# Ranking mutations in a minibinder against a single-stranded DNA-binding protein

The target is single-stranded DNA-binding protein from Actinomycetes.

Target sequence: MSYITRTGNLTEAPTLRRNDKDTPYTYARVAVSDRLRDKDTGEWYDGPTIFYSVNVTGQQAEQLVEAAEISGNIRVTFSGDYRVTSYKPEGGEERVQHEVRADEVGVSLRNQRVTVSKIRQGD

Starting binder sequence: GSNKLIKVARSFELVGGSVDTLDVTEVYTFRDSDGNETTKTDVFRVEKDDPPYPMYLDMYESWKKKQ

In silico complex, binder last:
Amino acid sequence: MSYITRTGNLTEAPTLRRNDKDTPYTYARVAVSDRLRDKDTGEWYDGPTIFYSVNVTGQQAEQLVEAAEISGNIRVTFSGDYRVTSYKPEGGEERVQHEVRADEVGVSLRNQRVTVSKIRQGD
Amino acid sequence: GSNKLIKVARSFELVGGSVDTLDVTEVYTFRDSDGNETTKTDVFRVEKDDPPYPMYLDMYESWKKKQ
């Protein structure tokens, strides 16, 4: 089991769900492209895009879904347990899934304005 | 050259009228530094026992509500 931290953009608004124990969760799909440097020219370029399925639970899921409803496909940093699964659709090529069970999700400050309001318990 | 993903459009067809098998179409739109857009289309099937099924079922249900 690998622990991974990556930053990228939501590809779509995630949907809030609840499990059998009434815990909120969501699957957030995040597109990540690394900025790479050509060692010969010094030029920066984008590497291939990798899509992560990020499973977020609890208050972070609620807040992520709300943020995407308000602001669209925001840029986020996520950290968590990473696994790769694969399957082969009937009549298709093998597909690889990059899955992360999120420990932490945060809004990136790169190229987006962020306003913070702390959530108070029991006003 | 930079080629940034700017949009993912996803749609679904049920196979046999059941959510147990989803035919998924994903259209990715990329924009380069000059503002030119290109697309890629990916079409694939997700069945109930496939590893990504819970995620695709969730996306199907969200998409269906908007139809």
């Amino acid at each position: 089991m690998s622990y991974i931290t990556r930053t990228g953009n939501l590809t779509e608004a995630p949907t809030l769900r609840r499990n059998d124990k009434d815990t909120p969760y969501t699957y957030a799909r995040v597109a990540v492209s690394d900025r790479l440097r050509d060692k010969d020219t010094g030029e920066w370029y984008d590497g291939p895009t990798i899509f992560y399925s990020v499973n977020v639970t609890g208050q972070q899921a609620e807040q992520l879904v709300e943020a995407a409803e308000i602001s669209g496909n925001i840029r986020v940093t996520f950290s968590g347990d990473y696994r790769v699964t694969s399957y082969k659709p009937e009549g298709g090529e093998e597909r690889v899934q990059h899955e992360v069970r999120a420990d932490e999700v945060g809004v990136s400050l790169r190229n987006q304005r962020v306003t913070v309001s702390k959530i108070r318990q029991g006003d | 050259g930079s080629n940034k993903l700017i949009k993912v459009a996803r749609s679904f067809e049920l196979v046999g009228g059941s959510v147990d098998t989803l035919d998924v179409t994903e259209v990715y739109t990329f924009r380069d530094s000059d503002g030119n857009e290109t697309t890629k289309t990916d079409v694939f099937r997700v069945e109930k026992d496939d590893p990504p099924y819970p995620m695709y079922l969730d996306m199907y249900e969200s998409w269906k509500k908007k139809q």

Every structure and effect reported here comes from computational prediction rather than measurement.

## Candidate 1: D50F and Y56E

In the starting binder, our first parent sequence, loop residue Asp50 rests against target Tyr87, and helix residue Tyr56 hydrogen-bonds to target Arg29. With D50F and Y56E, the binder is predicted to bind far less strongly. No reliable bound structure emerges, so neither mutation can be singled out.

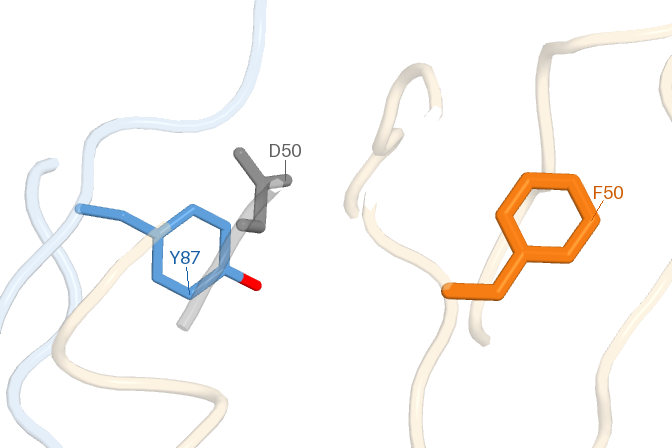
D50F overlaid on the parent's pose beside target Tyr87, with the old side chain gray, the new one orange and the target blue. Here and below, any dashes link polar atoms that lie close in one sampled model; the text follows the consensus of the predictions, so the two can differ.

## Candidate 2: P51L and M55S

The binder's loop residue Pro51 touches target Thr85 and Tyr87, while Met55 in its helix meets target Tyr27 and Ser53. Carrying P51L and M55S, the binder is expected to attach less firmly than the parent. Its placement is uncertain, but a looser loop or lost nonpolar surface could be responsible.

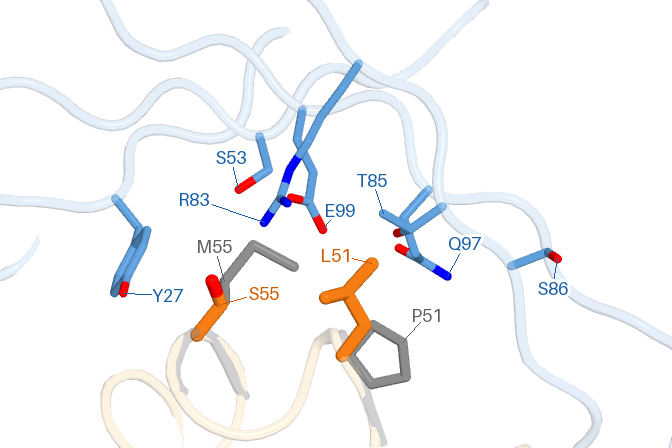
P51L and M55S overlaid on the parent's pose, with target residues including Tyr27, Ser53 and Thr85.

## Candidate 3: E61D

Glu61 in the binder's helix forms a salt bridge with target Arg17. E61D leaves predicted binding about unchanged, and the parent sequence stays. The shorter acid still reaches Arg17. Binder Tyr56 loses its hydrogen bond to target Arg29, which suggests that this bond is dispensable.

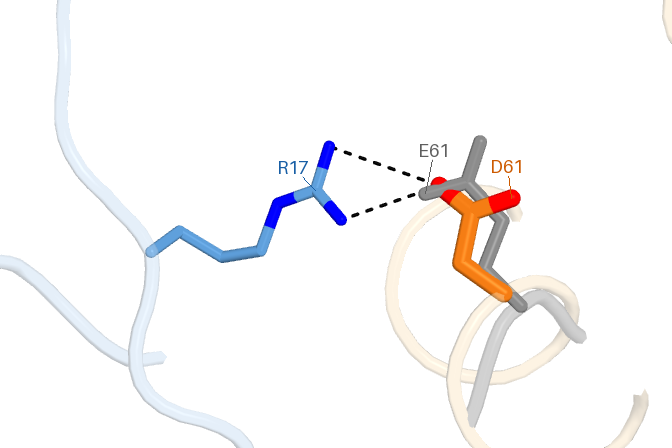
E61D beside target Arg17.

## Candidate 4: D58K and M59I

In the binder's helix, Asp58 lies against target Arg17 and Tyr27 and pairs with the arginine's charge, while Met59 grazes target Glu12. As for D58K with M59I, the prediction is much looser binding. There is no dependable pose. Lysine may repel Arg17, though the branched isoleucine could also fit poorly.

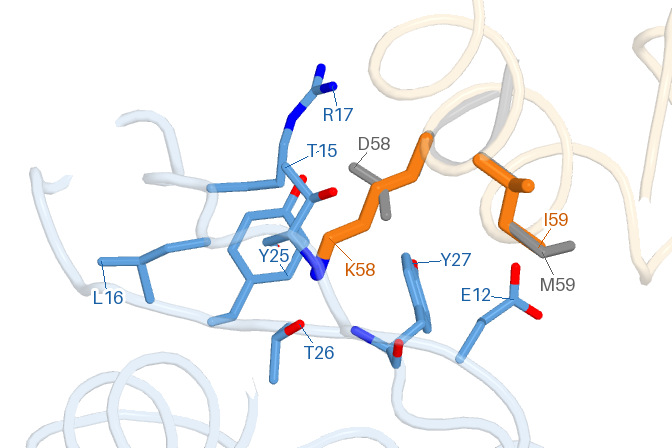
D58K and M59I overlaid on the parent's pose, with target residues including Glu12, Arg17 and Tyr27.

## Candidate 5: D50I and Y56N

These mutations again replace binder Asp50, next to target Tyr87, and binder Tyr56, bonded to target Arg29. The variant is predicted to perform far worse than the parent sequence, and it cannot be placed reliably. Since candidate 3 tolerates losing the Tyr56 hydrogen bond, likelier causes are the missing aromatic ring or a hydrophobic residue at position 50.

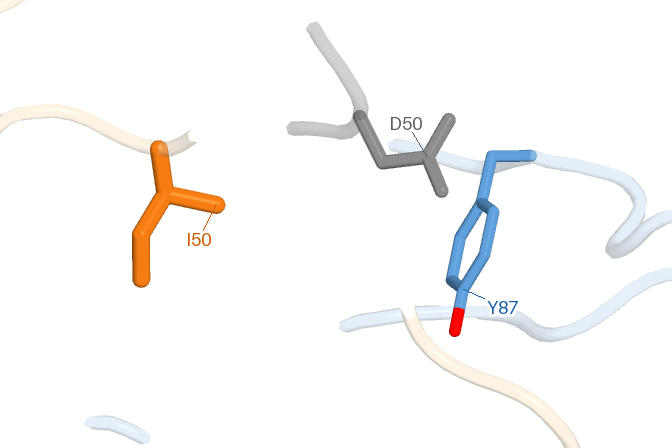
D50I overlaid on the parent's pose beside target Tyr87.

## Candidate 6: D58A

D58A trims the binder's Asp58, removing the acid that contacts target Tyr27 and forms a salt bridge with target Arg17. The computed result is a probable gain in affinity, and this becomes the parent sequence.

Ala58 still touches both residues, and binder Ser62 settles against target Thr15. A salt bridge does not always repay the cost of stripping water from its charges, so a nonpolar group may suit this spot better. Alanine also favors a helix more than aspartate does.

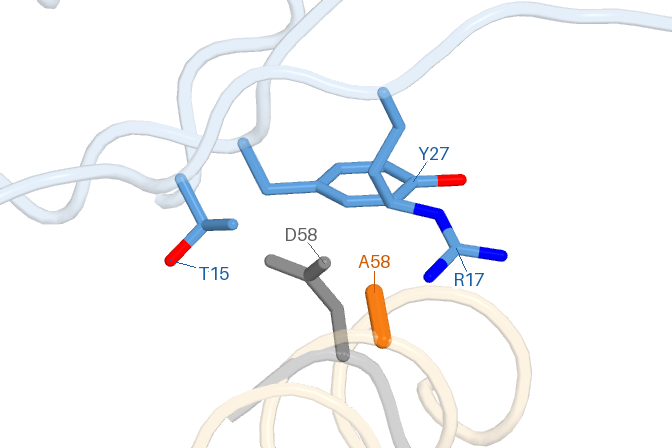
D58A with target Thr15, Arg17 and Tyr27.

## Candidate 7: P52A and M55I

Pro52 in the binder's loop sits against target Tyr87 and Gln97, and binder Met55 against target Tyr27 and Ser53. If the parent receives P52A and M55I, it is predicted to bind far less strongly. The new contacts are uncertain. As in candidate 2, a proline and Met55 change together, so their effects cannot be separated.

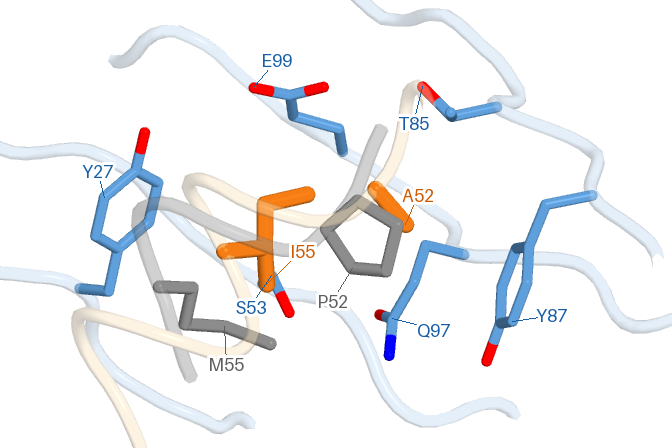
P52A and M55I with target residues including Tyr27, Ser53, Tyr87 and Gln97.

## Candidate 8: R45W and P52Y

Arg45, on the binder's third strand, makes a backbone hydrogen bond to target Tyr87, which binder Pro52 also touches. With R45W and P52Y, the binder is expected to attach far less firmly. No convincing complex forms in the model, perhaps because the large rings crowd this region.

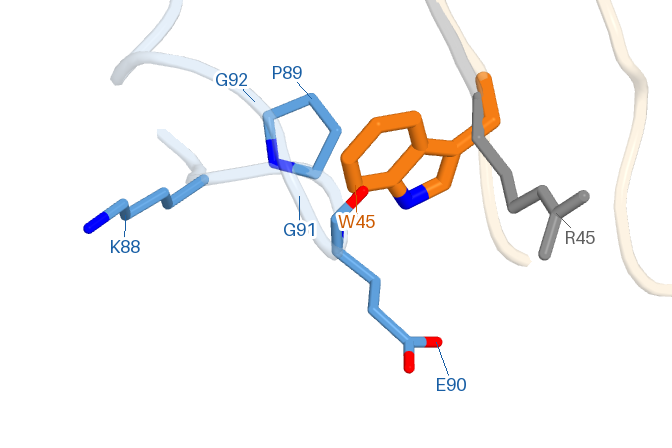
R45W overlaid on the parent's pose, with target Lys88 through Gly92.

## Candidate 9: P52M

Here binder Pro52, the neighbor of target Tyr87 and Gln97, changes alone. P52M greatly weakens predicted binding and leaves no trustworthy pose. Methionine is also nonpolar, so proline's compact ring and restricted backbone are probably what count. That would fit the losses in candidates 7 and 8 too.

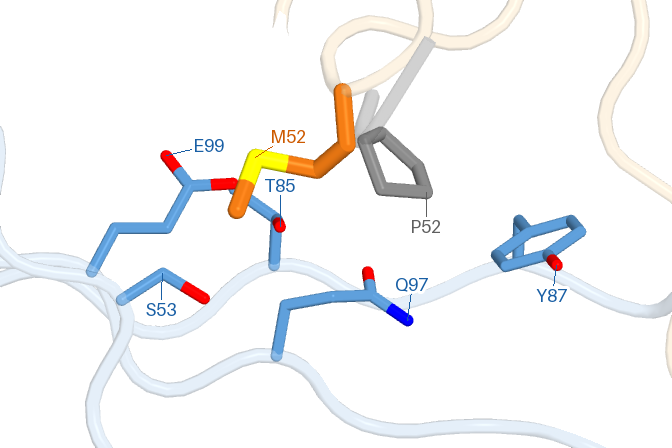
P52M overlaid on the parent's pose, with target residues including Tyr87 and Gln97.

## Candidate 10: D50Q

D50Q puts a longer, neutral side chain where the binder's loop meets target Tyr87. For this mutation, the model indicates looser binding than the parent's.

Gln50 keeps the Tyr87 contact and hydrogen-bonds to the backbone of target Lys88. Meanwhile, binder Arg45 gains a salt bridge with target Glu90 but loses its backbone bond to Tyr87. The trade may be unfavorable, or aspartate may better support the loop's shape.

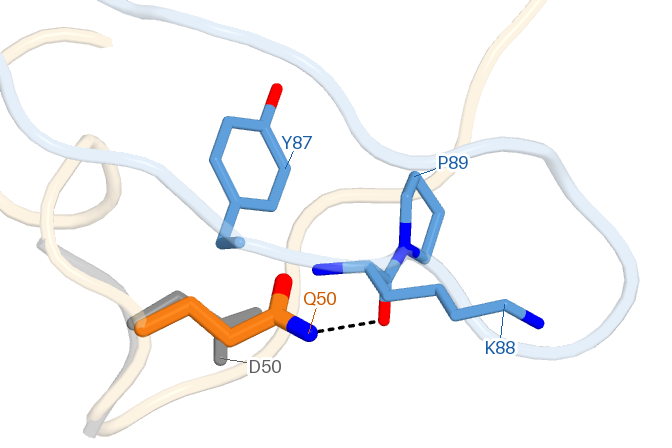
D50Q with target Tyr87, Lys88 and Pro89.

## Candidate 11: R10P and Y28F

Arg10, on the binder's first strand, pairs with target Glu12 but lies near the like charge of target Arg29. Tyr28, on its second strand, touches target Phe51. The R10P and Y28F variant is predicted to perform better than the parent sequence, and both mutations are carried forward.

Pro10 only brushes Glu12, and Phe28 stays against Phe51. Binder Met55 now reaches Arg29, although binder Ala58 and Ser62 let go of target Tyr27 and Thr15, respectively. Relief of repulsion near Arg29 is a plausible cause, but neither mutation is tested alone.

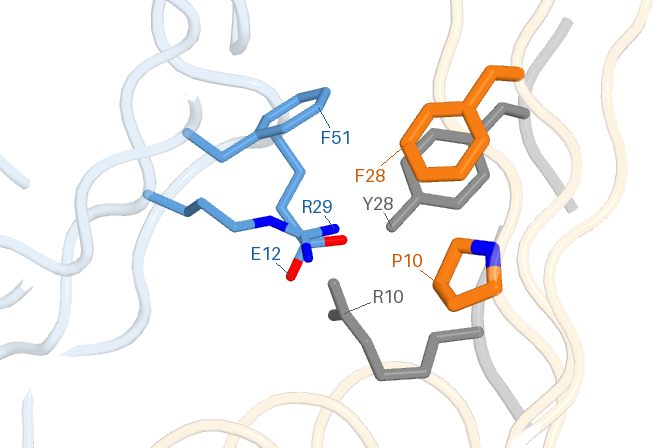
R10P and Y28F with target Glu12, Arg29 and Phe51.

## Candidate 12: P54E

Pro54, early in the binder's helix, leans on target Tyr27. The prediction for P54E is a likely gain in affinity, and it joins the parent sequence. Glu54 touches the same ring, while binder Ser2 slips away from target Asp46, so the contacts do not explain the gain. An acid may suit the neighborhood of target Arg17.

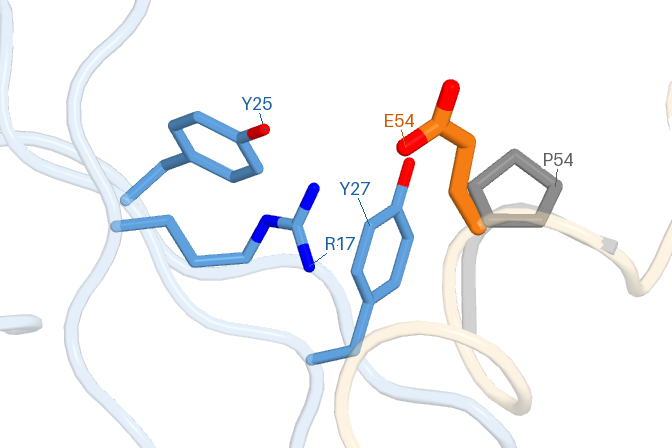
P54E with target Arg17, Tyr25 and Tyr27.

## Candidate 13: E54S

The binder's new Glu54, lying against target Tyr27, now becomes serine. With E54S, the binder is predicted to bind less strongly than the parent. Ser54 retains that contact, so the difference may lie in glutamate's charge, length or greater preference for helices.

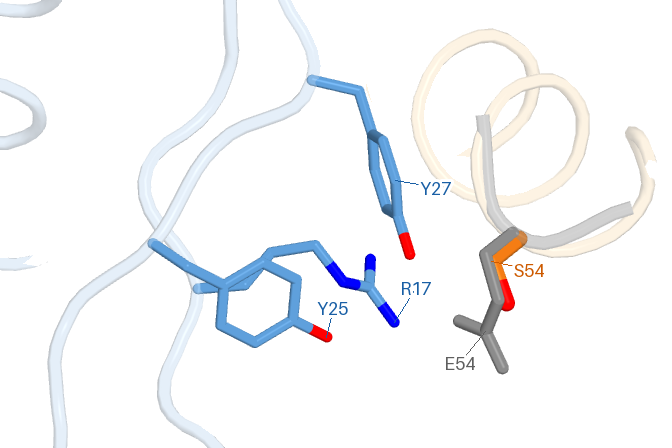
E54S with target Arg17, Tyr25 and Tyr27.

## Candidate 14: D42L and M59Y

Asp42, on the binder's third strand, forms a salt bridge with target Arg95, and binder Met59 now rests against target Arg29. Carrying D42L and M59Y, the binder is expected to attach far less firmly. Its pose is unresolved. The lost charge pair, a bulky ring beside Arg29, or both could be at fault.

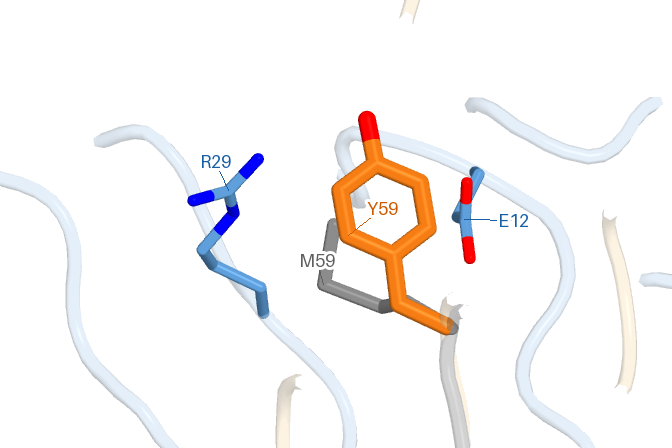
M59Y overlaid on the parent's pose, with target Glu12 and Arg29.

## Candidate 15: S2R and E61W

Ser2, in the binder's opening loop, lightly touches target Asp46, while binder Glu61 pairs with target Arg17. Together, S2R and E61W weaken predicted binding.

Arg2 merely skims target Tyr45, and Trp61 finds no stable partner. Binder Ala58 gains a backbone hydrogen bond to target Thr15, and binder Met59 meets target Glu12. These additions may not make up for losing the acid at position 61, which candidate 3 preserves.

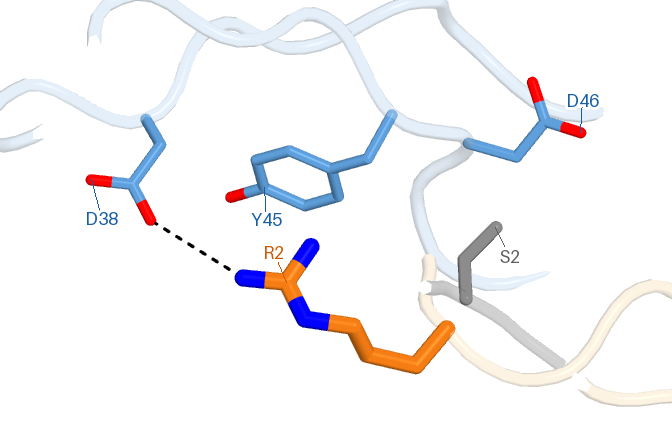
S2R with target Asp38, Tyr45 and Asp46.

## Candidate 16: E26R

Glu26, on the binder's second strand, forms a salt bridge with target Arg29. For E26R, the prediction is much looser binding, with no credible pose. Reversing the charge probably turns attraction to Arg29 into repulsion.

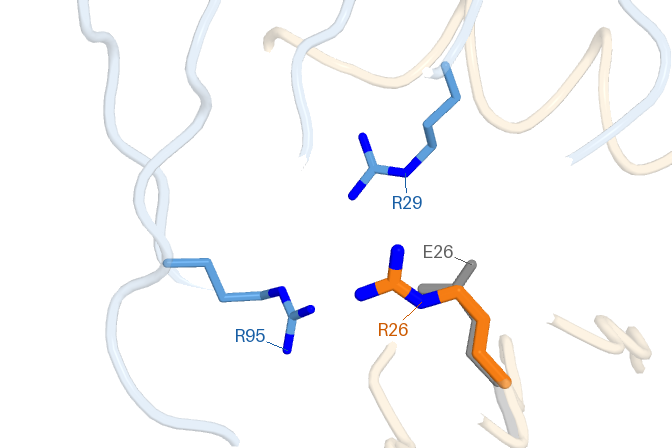
E26R with target Arg29 and Arg95.

## Candidate 17: L5F and A58L

Leu5, on the binder's first strand, touches target Phe51, and binder Ala58 touches target Arg17. The L5F and A58L variant is predicted to outperform the parent sequence and replaces it.

Phe5 spreads across target Thr11, Ala31, Thr49 and Phe51, while binder Val8 loses contact with Thr11. Leu58 lies against target Arg17 and Thr26 and makes a backbone hydrogen bond to target Thr15. Binder Glu54 also meets target Tyr25 and hydrogen-bonds to it. Both larger side chains plausibly fill space better, but their separate contributions are unknown.

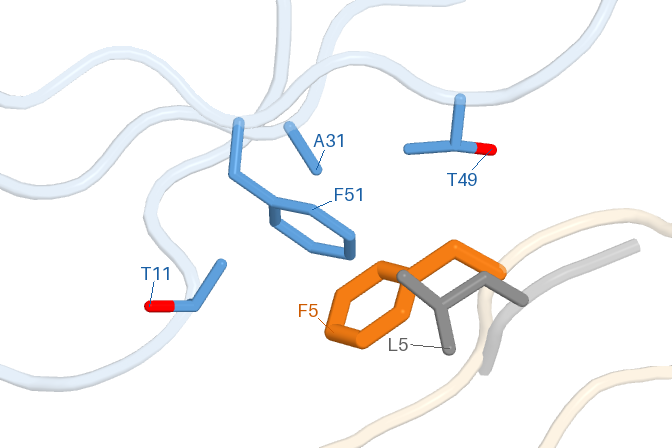
L5F with target Thr11, Ala31, Thr49 and Phe51.

## Candidate 18: M59R

Binder Met59 touches the oppositely charged target residues Glu12 and Arg29. The computed result for M59R is a probable large loss in affinity. Arg59 forms a salt bridge with Glu12 but brings positive charge close to Arg29. Binder Met55 loses contact with Arg29, as does binder Ser2 with target Asp46. Repulsion and disturbed packing likely outweigh the new pairing.

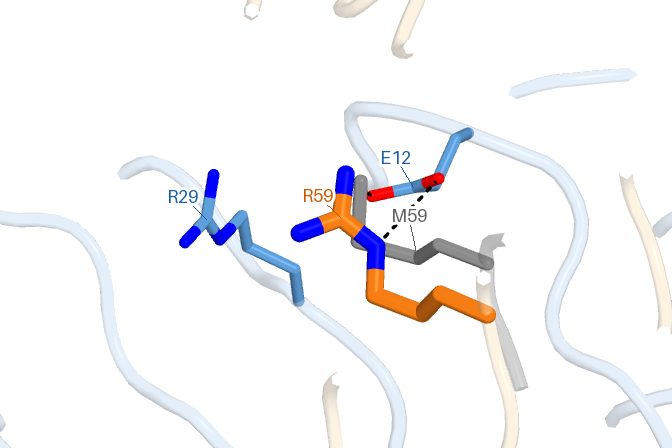
M59R with target Glu12 and Arg29.

## The resulting binder

Candidate 17 is the best overall, carrying L5F, R10P, Y28F, P54E and D58L (by way of D58A). Its modelled interface is confident, and its predicted binding is far better than the starting binder's.

Final sequence: GSNKFIKVAPSFELVGGSVDTLDVTEVFTFRDSDGNETTKTDVFRVEKDDPPYEMYLLMYESWKKKQ

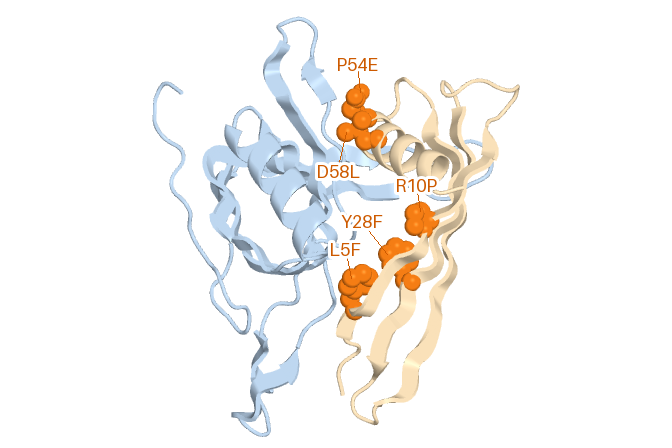
The final complex, with the target pale blue, the binder pale orange and side chains that differ from the start as orange spheres.

## What this target wants from a binder

The predictions favor acids facing the target's arginines: binder Glu26 at Arg29 and, on less direct evidence, Asp42 at Arg95 and either glutamate or aspartate at position 61 by Arg17. At binder position 54, they prefer glutamate to proline or serine.

They also favor close nonpolar contact. The best design places Phe5 and Phe28 against target Phe51, Met55 and Met59 around target Arg29, and Leu58 against target Arg17, although most of these are tested only in pairs. Beside target Tyr87, the favored binder loop keeps Asp50, Pro51 and especially Pro52.

The predictions argue against replacing those loop residues and against placing positive charge near target Arg29, as arginine does at binder positions 26 and 59, even when it gains a salt bridge with target Glu12.